User: How can a binder cover exposed aromatic and methionine side chains while satisfying the charges around them? That is the problem at this site on an aminoglycoside phosphotransferase domain-containing protein from Mycoplasmatota.

Target: MKKIFKEGHMATVYVENDTAYKAYDDFYPEEWIDKEIYIHDILLEKTSLNVTKMYKTGAHEIKMPFLNQNTLDTGIDEKFDNVKLIDFVHLQTQINAYMALELENAHVVFKRWILMSQLGKDIKNIALDVLDNLEYKNHLCHFDYQPSHVVSFEKKYFVVDWIHAKLANPILDMASTYIILRLKSYKLAHQYLYKVIDMTDSKLEDIFKVVPLMAAIKMIETDDIFKHKVLTTLVFDPKNKVII

Starting 94-residue minibinder: EEVASIDEIEAELDEVVGDDDMDAGTRNLRLIKLVKQLIFQAKRSKLSRARRKRLIRRLKVLARVLRRKYLDAEPDVRPLIRAIRRAIKELKKA

Computed backbone of the complex, before any changes:
């Protein structure tokens, strides 16, 4: 018998034995489910990343192997575990090393989203300026990469929740993760940034240059009032120290 | 002026959301109307706790889908999203 494992924002995850079933509400577009499966299939075919195979079991349901072990957020978010933070950043660099997969490119997608969004004109202008001056690249980006989406299972790191994945300049993926962590804690987000600078060729100023763009994109994706306050601040003042 | 039941409103929400051929402007207006009817019925109806929780979850999914699916869309879906939030608030009161 299936048991509820997790009630997420868009789906409920049920577990039976070693199988996870992700059940989406009928309001959730079937094409987005098909897209998630497609992204997993591309990653399984074209990369050495640890990704689960997803199988469609109904119009609004998929199944996949159940990863019954801990995510990295318990070590990173709560204990500031430096070894796990190094592993987390290293894994992101491995992700971003893949290129030219058969996925959408964020330059085109984000430009369309910003232009057609309900964002204020000032925010749109800032975001478009960043996007138009950014070097075009075709690297794999997760765009929801965070410690809770990395599962340590059988001595391997599995990355989950790939629905946001696109091709882009890796610096956008770093800015995305920074903002996700910034919404939790200034200290955590900056420990991540310093580790990125330490372990890659990325420059701090270059990451902060693109934070306004990614903050605007995240404003489009959520209507959480408290998140909007922080994200708006990051659009106009990406180095702000006063907000969370 | 007949007053639709919550089950009837929910069935029509499913139909309107799933209608790929419907004009986006028409869909937005129909969804706003349906959500306003749902607010009215939520104030008048005695729903079980389980039924209210399920409906709240479904409305939350709808709001998130509207924001993401219509990122490049006309019409402005913000009034509809506000109506959905109001419906959720009414359902939590009971």
């Amino acid at each position: 018998m299936k048991k509820i494992f997790k009630e997420g924002h868009m789906a409920t995850v049920y577990v039976e034995n070693d199988t996870a079933y992700k059940a989406y509400d009928d309001f959730y577009p079937e094409e987005w489910i098909d897209k998630e499966i497609y992204i997993h299939d591309i990653l399984l075919e074209k990369t050495s990343l640890n990704v689960t195979k997803m199988y469609k079991t109904g119009a609004h349901e998929i199944k996949m192997p159940f990863l019954n072990q801990n995510t990295l957020d318990t070590g990173i978010d709560e204990k500031f575990d430096n070894v796990k933070l190094i592993d987390f950043v290293h894994l992101q660099t491995q992700i971003n090393a893949y290129m030219a997969l058969e996925l959408e490119n964020a330059h085109v997608v984000f430009k369309r989203w910003i232009l057609m969004s309900q964002l204020g004109k000032d925010i749109k202008n800032i975001a478009l300026d960043v996007l138009d001056n950014l070097e075009y690249k075709n690297h794999l980006c997760h765009f929801d990469y965070q410690p809770s989406h990395v599962v340590s299972f059988e001595k391997k790191y599995f990355v989950v929740d790939w629905i946001h994945a696109k091709l882009a300049n890796p610096i956008l993926d770093m800015a995305s993760t920074y903002i996700i962590l910034r919404l939790k804690s200034y200290k955590l987000a900056h420990q991540y940034l310093y580790k990125v600078i330490d372990m890659t060729d990325s420059k701090l100023e270059d990451i902060f240059k693109v934070v306004p763009l990614m903050a605007a994109i995240k404003m489009i994706e959520t209507d959480d009032i408290f998140k909007h306050k922080v994200l708006t601040t990051l659009v106009f003042d990406p180095k702000n120290k006063v907000i969370i | 002026e007949e007053v639709a039941s919550i089950d009837e409103i929910e069935a029509e929400l499913d139909e309107v959301v799933g209608d790929d051929d419907m004009d986006a402007g028409t869909r937005n207006l129909r969804l706003i109307k349906l959500v306003k009817q749902l607010i009215f019925q939520a104030k008048r109806s005695k729903l079980s706790r389980a039924r209210r929780k399920r409906l709240i979850r479904r409305l939350k999914v709808l709001a998130r889908v509207l924001r993401r699916k219509y990122l490049d869309a006309e019409p402005d879906v913000r009034p509809l999203i506000r109506a959905i939030r109001r419906a959720i608030k009414e359902l939590k009161k009971a």

Advisor: Nonpolar surfaces need a close fit, and charged groups need partners or water. Every structure and outcome here is a computational prediction, with no laboratory measurement behind it.

User: What about Val17→Ala + Ala24→Ser + Arg68→Lys + Leu71→Ile in the binder? Val17 touches target Phe27, Arg68 target Trp32, and Leu71 target Trp113 and Ile220.

Advisor: Predicted affinity decreases, and no reliable pose emerges. Trimming or reshaping side chains may loosen the aromatic contacts, but no edit is isolated.

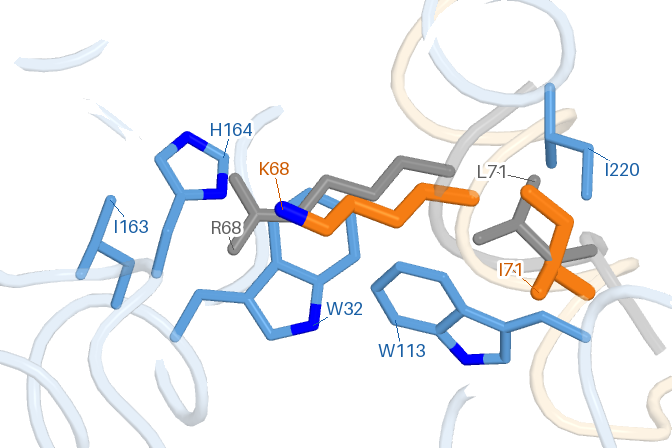
Leu71→Ile and Arg68→Lys near target Trp32, Trp113 and Ile220, with old side chains gray, new ones orange and target residues blue. Throughout, dashed lines are the polar contacts of just the one model drawn; only those that persist from model to model count as bonds in the text.

User: And Asp76→Phe + Arg78→Thr? Arg78 rests against target Gln118, which Asp76 only grazes.

Advisor: This variant is predicted to bind more weakly. Its placement is uncertain, so losing the Gln118 contact is only a possible cause.

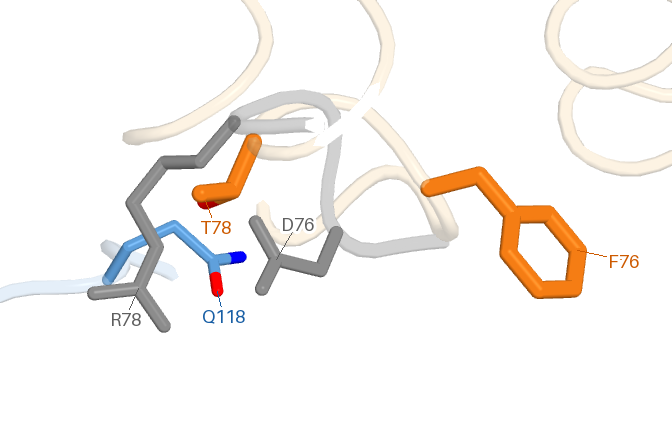
Arg78→Thr and Asp76→Phe beside target Gln118, overlaid on the earlier pose.

User: Leu13→Val + Arg67→Met? Leu13 touches target Phe27, and Arg67 hydrogen-bonds to the target backbone at Met219 and Ile220.

Advisor: Predicted affinity decreases sharply, with no dependable pose. Methionine cannot donate those hydrogen bonds and valine has less reach; either could matter.

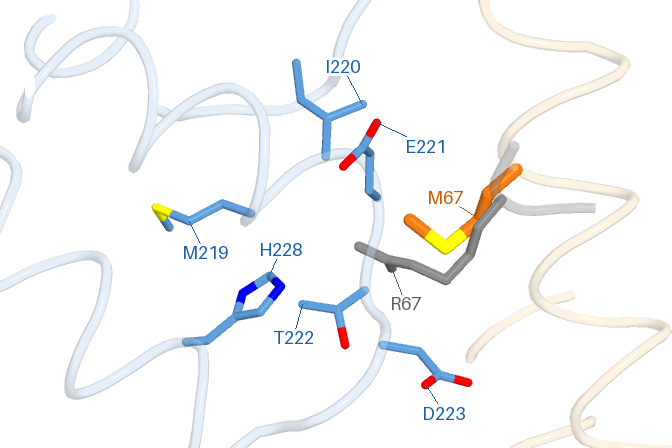
Arg67→Met near target Met219, Ile220 and Asp223.

User: Leu13→Ile + Arg67→Lys + Ala73→Leu + Ile81→Lys changes those same positions, plus two without steady target contacts. What happens?

Advisor: It is predicted to bind much more weakly, and its docking is unresolved. Similar chemistry may not substitute for shape at 13 and 67, though the other edits could contribute.

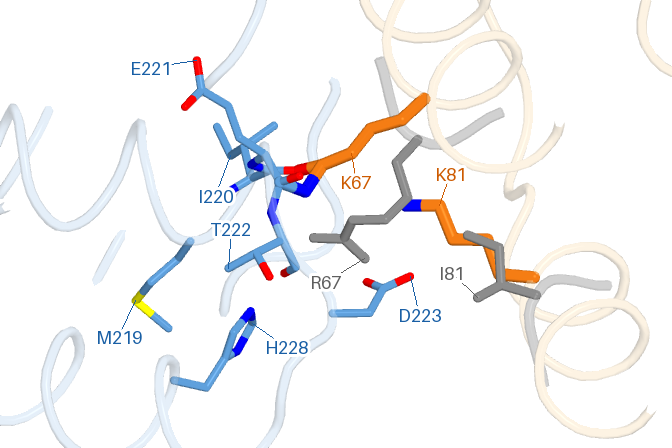
Arg67→Lys and Ile81→Lys, shown with target Met219, Ile220 and Asp223.

User: Val61→Ile + Asp72→Arg + Asp76→Ser + Arg78→Ser? On the target, Val61 touches Met10 and Asp25, Asp72 touches Met116 and salt-bridges Arg112, and the others lie by Gln118.

Advisor: The combination is predicted to be harmful. There is no trustworthy pose, but an arginine facing target Arg112 could turn attraction into repulsion.

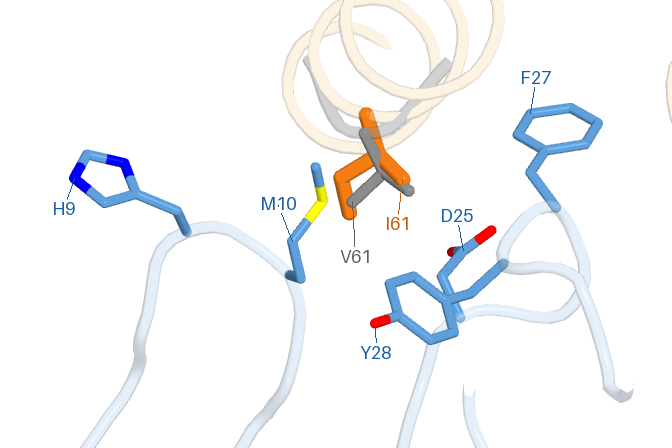
Val61→Ile near target Met10, Asp25 and Phe27.

User: What does Leu62→Arg do alone? The leucine lies against target Phe27.

Advisor: Predicted affinity decreases, leaving the binder's position uncertain. A charged side chain probably suits this ring less well than leucine does.

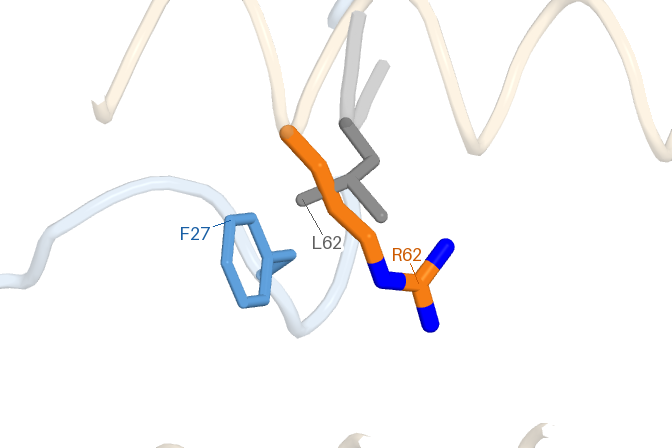
Leu62→Arg beside target Phe27.

User: Val17→Ala + Val61→Leu + Arg78→Lys + Arg86→Lys? Val17 meets target Phe27, Val61 target Met10 and Asp25, and Arg78 target Gln118; Arg86 has no steady partner.

Advisor: This variant is predicted to bind more weakly. Without a credible pose, contacts cannot show which edit is responsible.

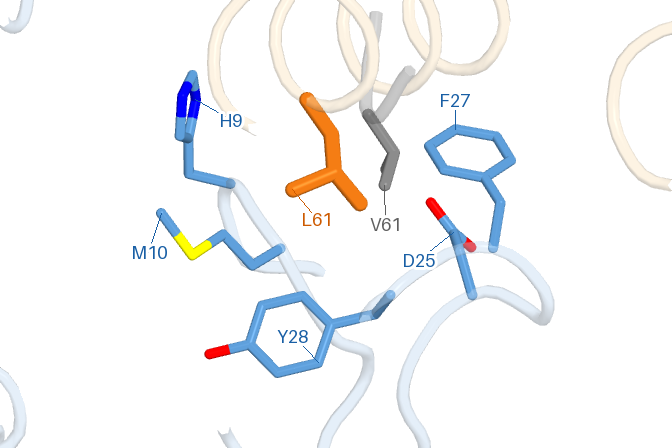
Val61→Leu among target Met10, Asp25 and Phe27.

User: How about Arg57→Leu + Arg58→Lys + Arg78→Tyr + Arg85→Gln? On the target, Arg57 hydrogen-bonds to Thr12, Arg58 pairs with Asp25 and touches Phe27, Arg78 meets Gln118, and Arg85 pairs with Asp223.

Advisor: These edits are predicted to be very harmful together. No clear pose forms, perhaps because several polar anchors change at once.

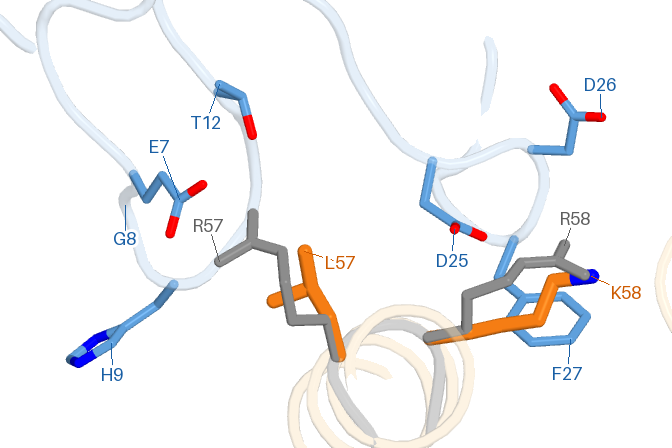
Arg57→Leu and Arg58→Lys near target Thr12, Asp25 and Phe27, overlaid on the earlier pose.

User: And Leu13→Gln by itself, where leucine touches target Phe27?

Advisor: Predicted affinity decreases steeply, and the pose is unreliable. A polar amide may disturb nonpolar packing, against the target or within the binder. The starting sequence remains the working design.

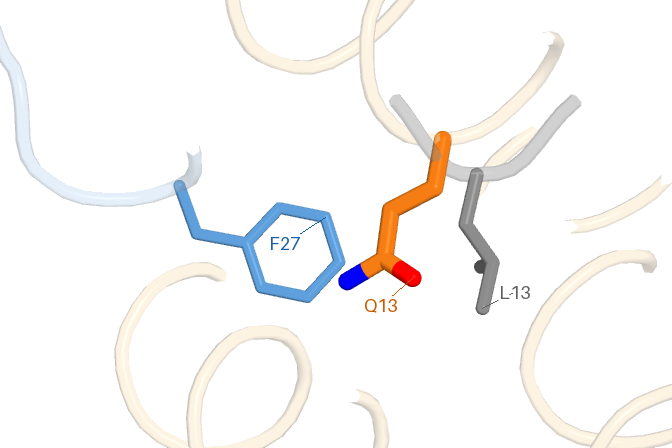
Leu13→Gln beside target Phe27, overlaid on the earlier pose.

User: Arg64→Phe + Tyr70→Lys? Arg64 leans on target Met10, while Tyr70 has no steady target contact.

Advisor: The pair is predicted to bind more tightly and becomes the working design. Phe64 touches target Met10 and Trp32, Lys70 hydrogen-bonds to the backbone of target Met116, and binder Arg68 no longer sits near the like charge of target Lys35. Aromatic packing, the hydrogen bond or both may explain the gain.

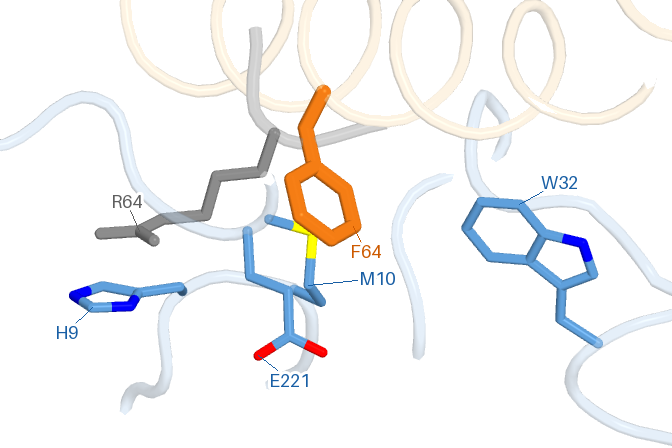
Arg64→Phe near target Met10 and Trp32.

User: From there, Asp20→Asn + Arg67→Leu? Asp20 sits near like-charged target Glu31. Arg67 now bonds to the backbone of target Ile220 and salt-bridges target Asp223.

Advisor: Predicted affinity decreases. Asn20 has no steady partner, Leu67 only brushes Asp223, and binder Lys70 loses its backbone bond. Losing Arg67's polar contacts probably outweighs any relief from repulsion, even though binder Arg85 picks up Asp223.

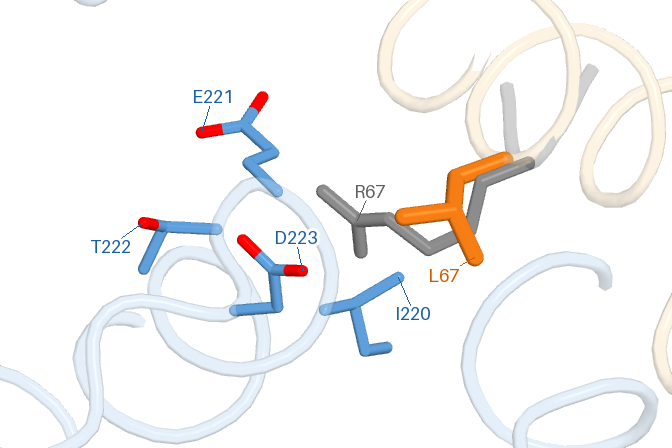
Arg67→Leu near target Ile220 and Asp223.

User: What about Leu62→Arg in this background, where leucine still touches target Phe27?

Advisor: Again it is predicted to be harmful. Arg62 reaches the ring, but binder Arg58 loses its packing against target Asp25 and Phe27. The neighboring arginines may crowd or repel each other.

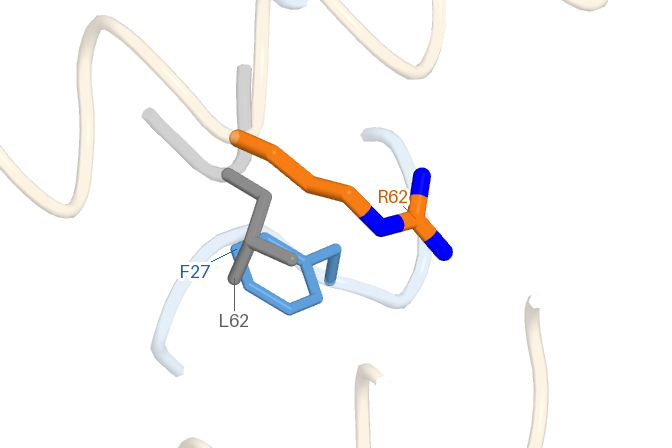
Leu62→Arg next to target Phe27.

User: Leu13→Trp + Val61→Ala + Leu62→Met + Leu71→Tyr? On the target, Leu13 and Leu62 touch Phe27, and Val61 touches Met10 and Asp25. Leu71 meets Trp113, Met116 and Ile220, with a backbone hydrogen bond to Arg112.

Advisor: The variant is predicted to bind far more weakly and cannot be placed reliably. Large rings may crowd the interface while alanine leaves a gap, but these effects are not separated.

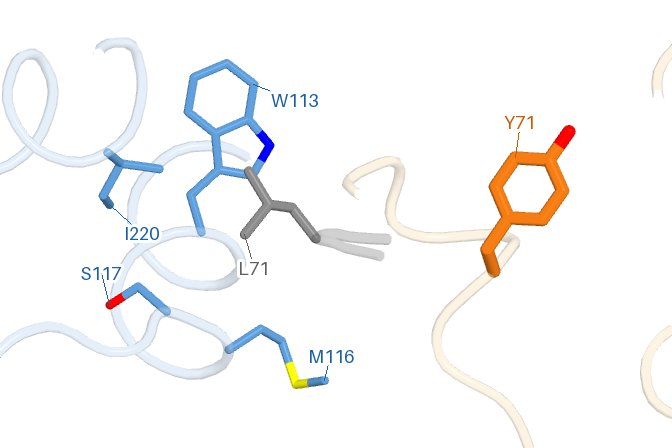
Leu71→Tyr near target Trp113, Met116 and Ile220, overlaid on the earlier pose.

User: Asp14→Glu + Val61→Leu + Arg68→Phe + Asp72→Asn? Asp14 lies near target Asp26, Val61 touches target Met10 and Asp25, Arg68 touches target Trp32, and Asp72 salt-bridges target Arg112.

Advisor: Predicted affinity increases, and all four edits join the working design. On the target, Leu61 adds Phe27 and Tyr28, Phe68 spans Trp32, Trp113 and Glu221, and Asn72 hydrogen-bonds to Arg112. Glu14 touches target Phe27 and Asp26, despite the like charge. Broader nonpolar coverage is a plausible reason, although Val61→Leu also appears in an earlier losing variant and no edit earns individual credit.

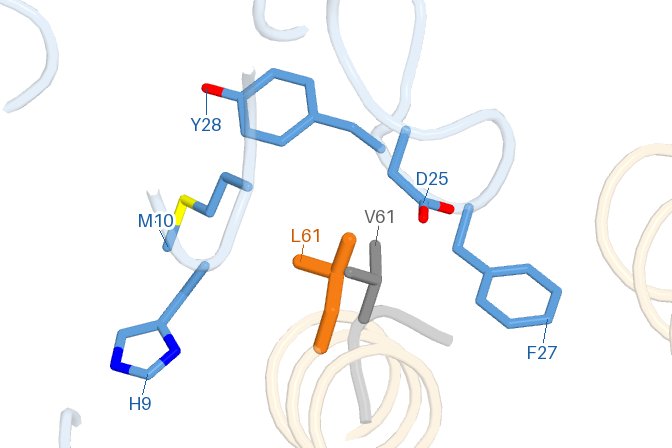
Val61→Leu near target Met10, Phe27 and Tyr28.

User: And Ala63→Lys? The alanine makes no steady contact with the target.

Advisor: This variant is predicted to bind much more tightly and becomes the working design. Lys63 salt-bridges target Asp223, probably supplying the reach and charge that alanine lacks. Elsewhere, binder Arg57 gains a bond to the backbone of target Gly8, and target Phe27 gains contact with binder Val65 while losing binder Leu13.

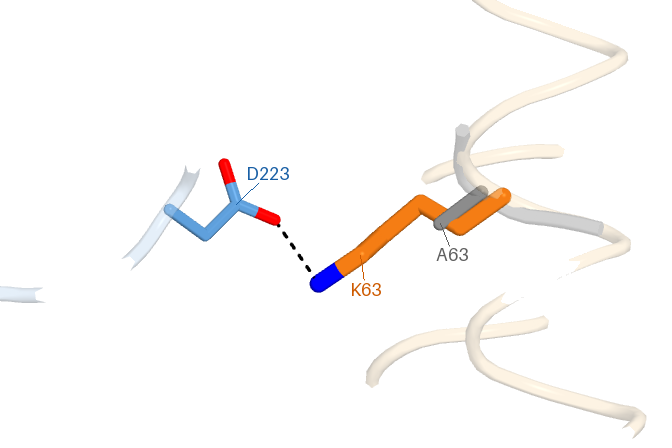
Ala63→Lys beside target Asp223.

User: Leu61→Phe? The leucine now sits against target Met10 and Phe27.

Advisor: Predicted affinity decreases greatly, so leucine stays. Phe61 also reaches target Tyr28, Pro29 and Trp32, but the pose shifts: binder Arg57, Phe64 and Val65 lose target Gly8, Met10 and Phe27, respectively. The ring seems too bulky, gaining contacts at its neighbors' expense.

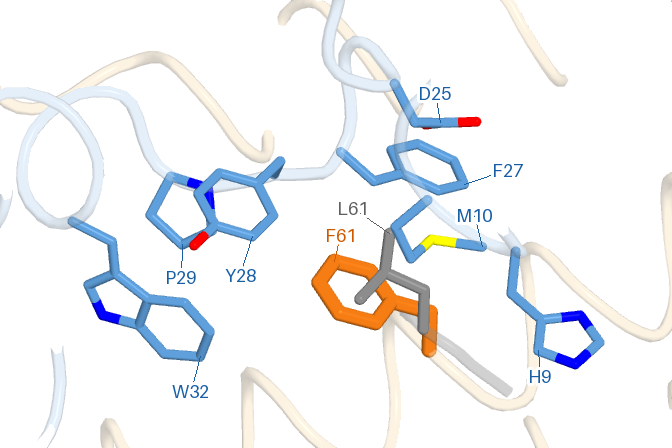
Leu61→Phe among target Met10, Phe27, Tyr28, Pro29 and Trp32.

User: Which design is best overall?

Advisor: The one carrying Asp14→Glu + Val61→Leu + Ala63→Lys + Arg64→Phe + Arg68→Phe + Tyr70→Lys + Asp72→Asn. It is predicted to bind far more tightly than the start, with a confidently modelled interface.

Final sequence: EEVASIDEIEAELEEVVGDDDMDAGTRNLRLIKLVKQLIFQAKRSKLSRARRKRLIRRLKLLKFVLRFKKLNAEPDVRPLIRAIRRAIKELKKA

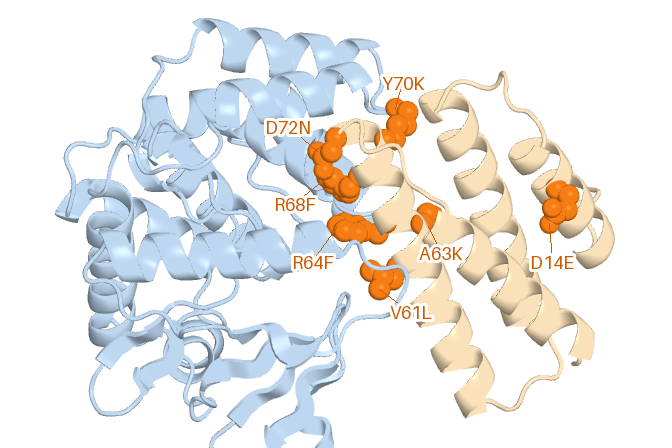
The final complex, with the target pale blue, the binder pale orange and side chains that differ from the start as orange spheres.

User: What does this target want from a binder?

Advisor: The predictions favor an interface carried mainly by the binder's third helix. Aliphatic Leu61, Leu62 and Val65 gather around target Phe27, aromatic Phe64 and Phe68 flank target Trp32, and Leu71 covers target Trp113 and Met116.

Around that nonpolar center, they favor positive Lys63 and Arg67 facing target Asp223, and hydrogen bonds from Arg57 to target Gly8 and Thr12, Lys70 to the backbone of target Met116, and Asn72 to target Arg112 and Trp113. Among the retained edits, only Lys63 shows its benefit in isolation.

They also favor keeping binder Leu13, even though it no longer touches the target. The changes they argue against are a polar residue at 13, arginine at 62, a bulky ring at 61 and, on the evidence of combined edits only, replacing Arg67.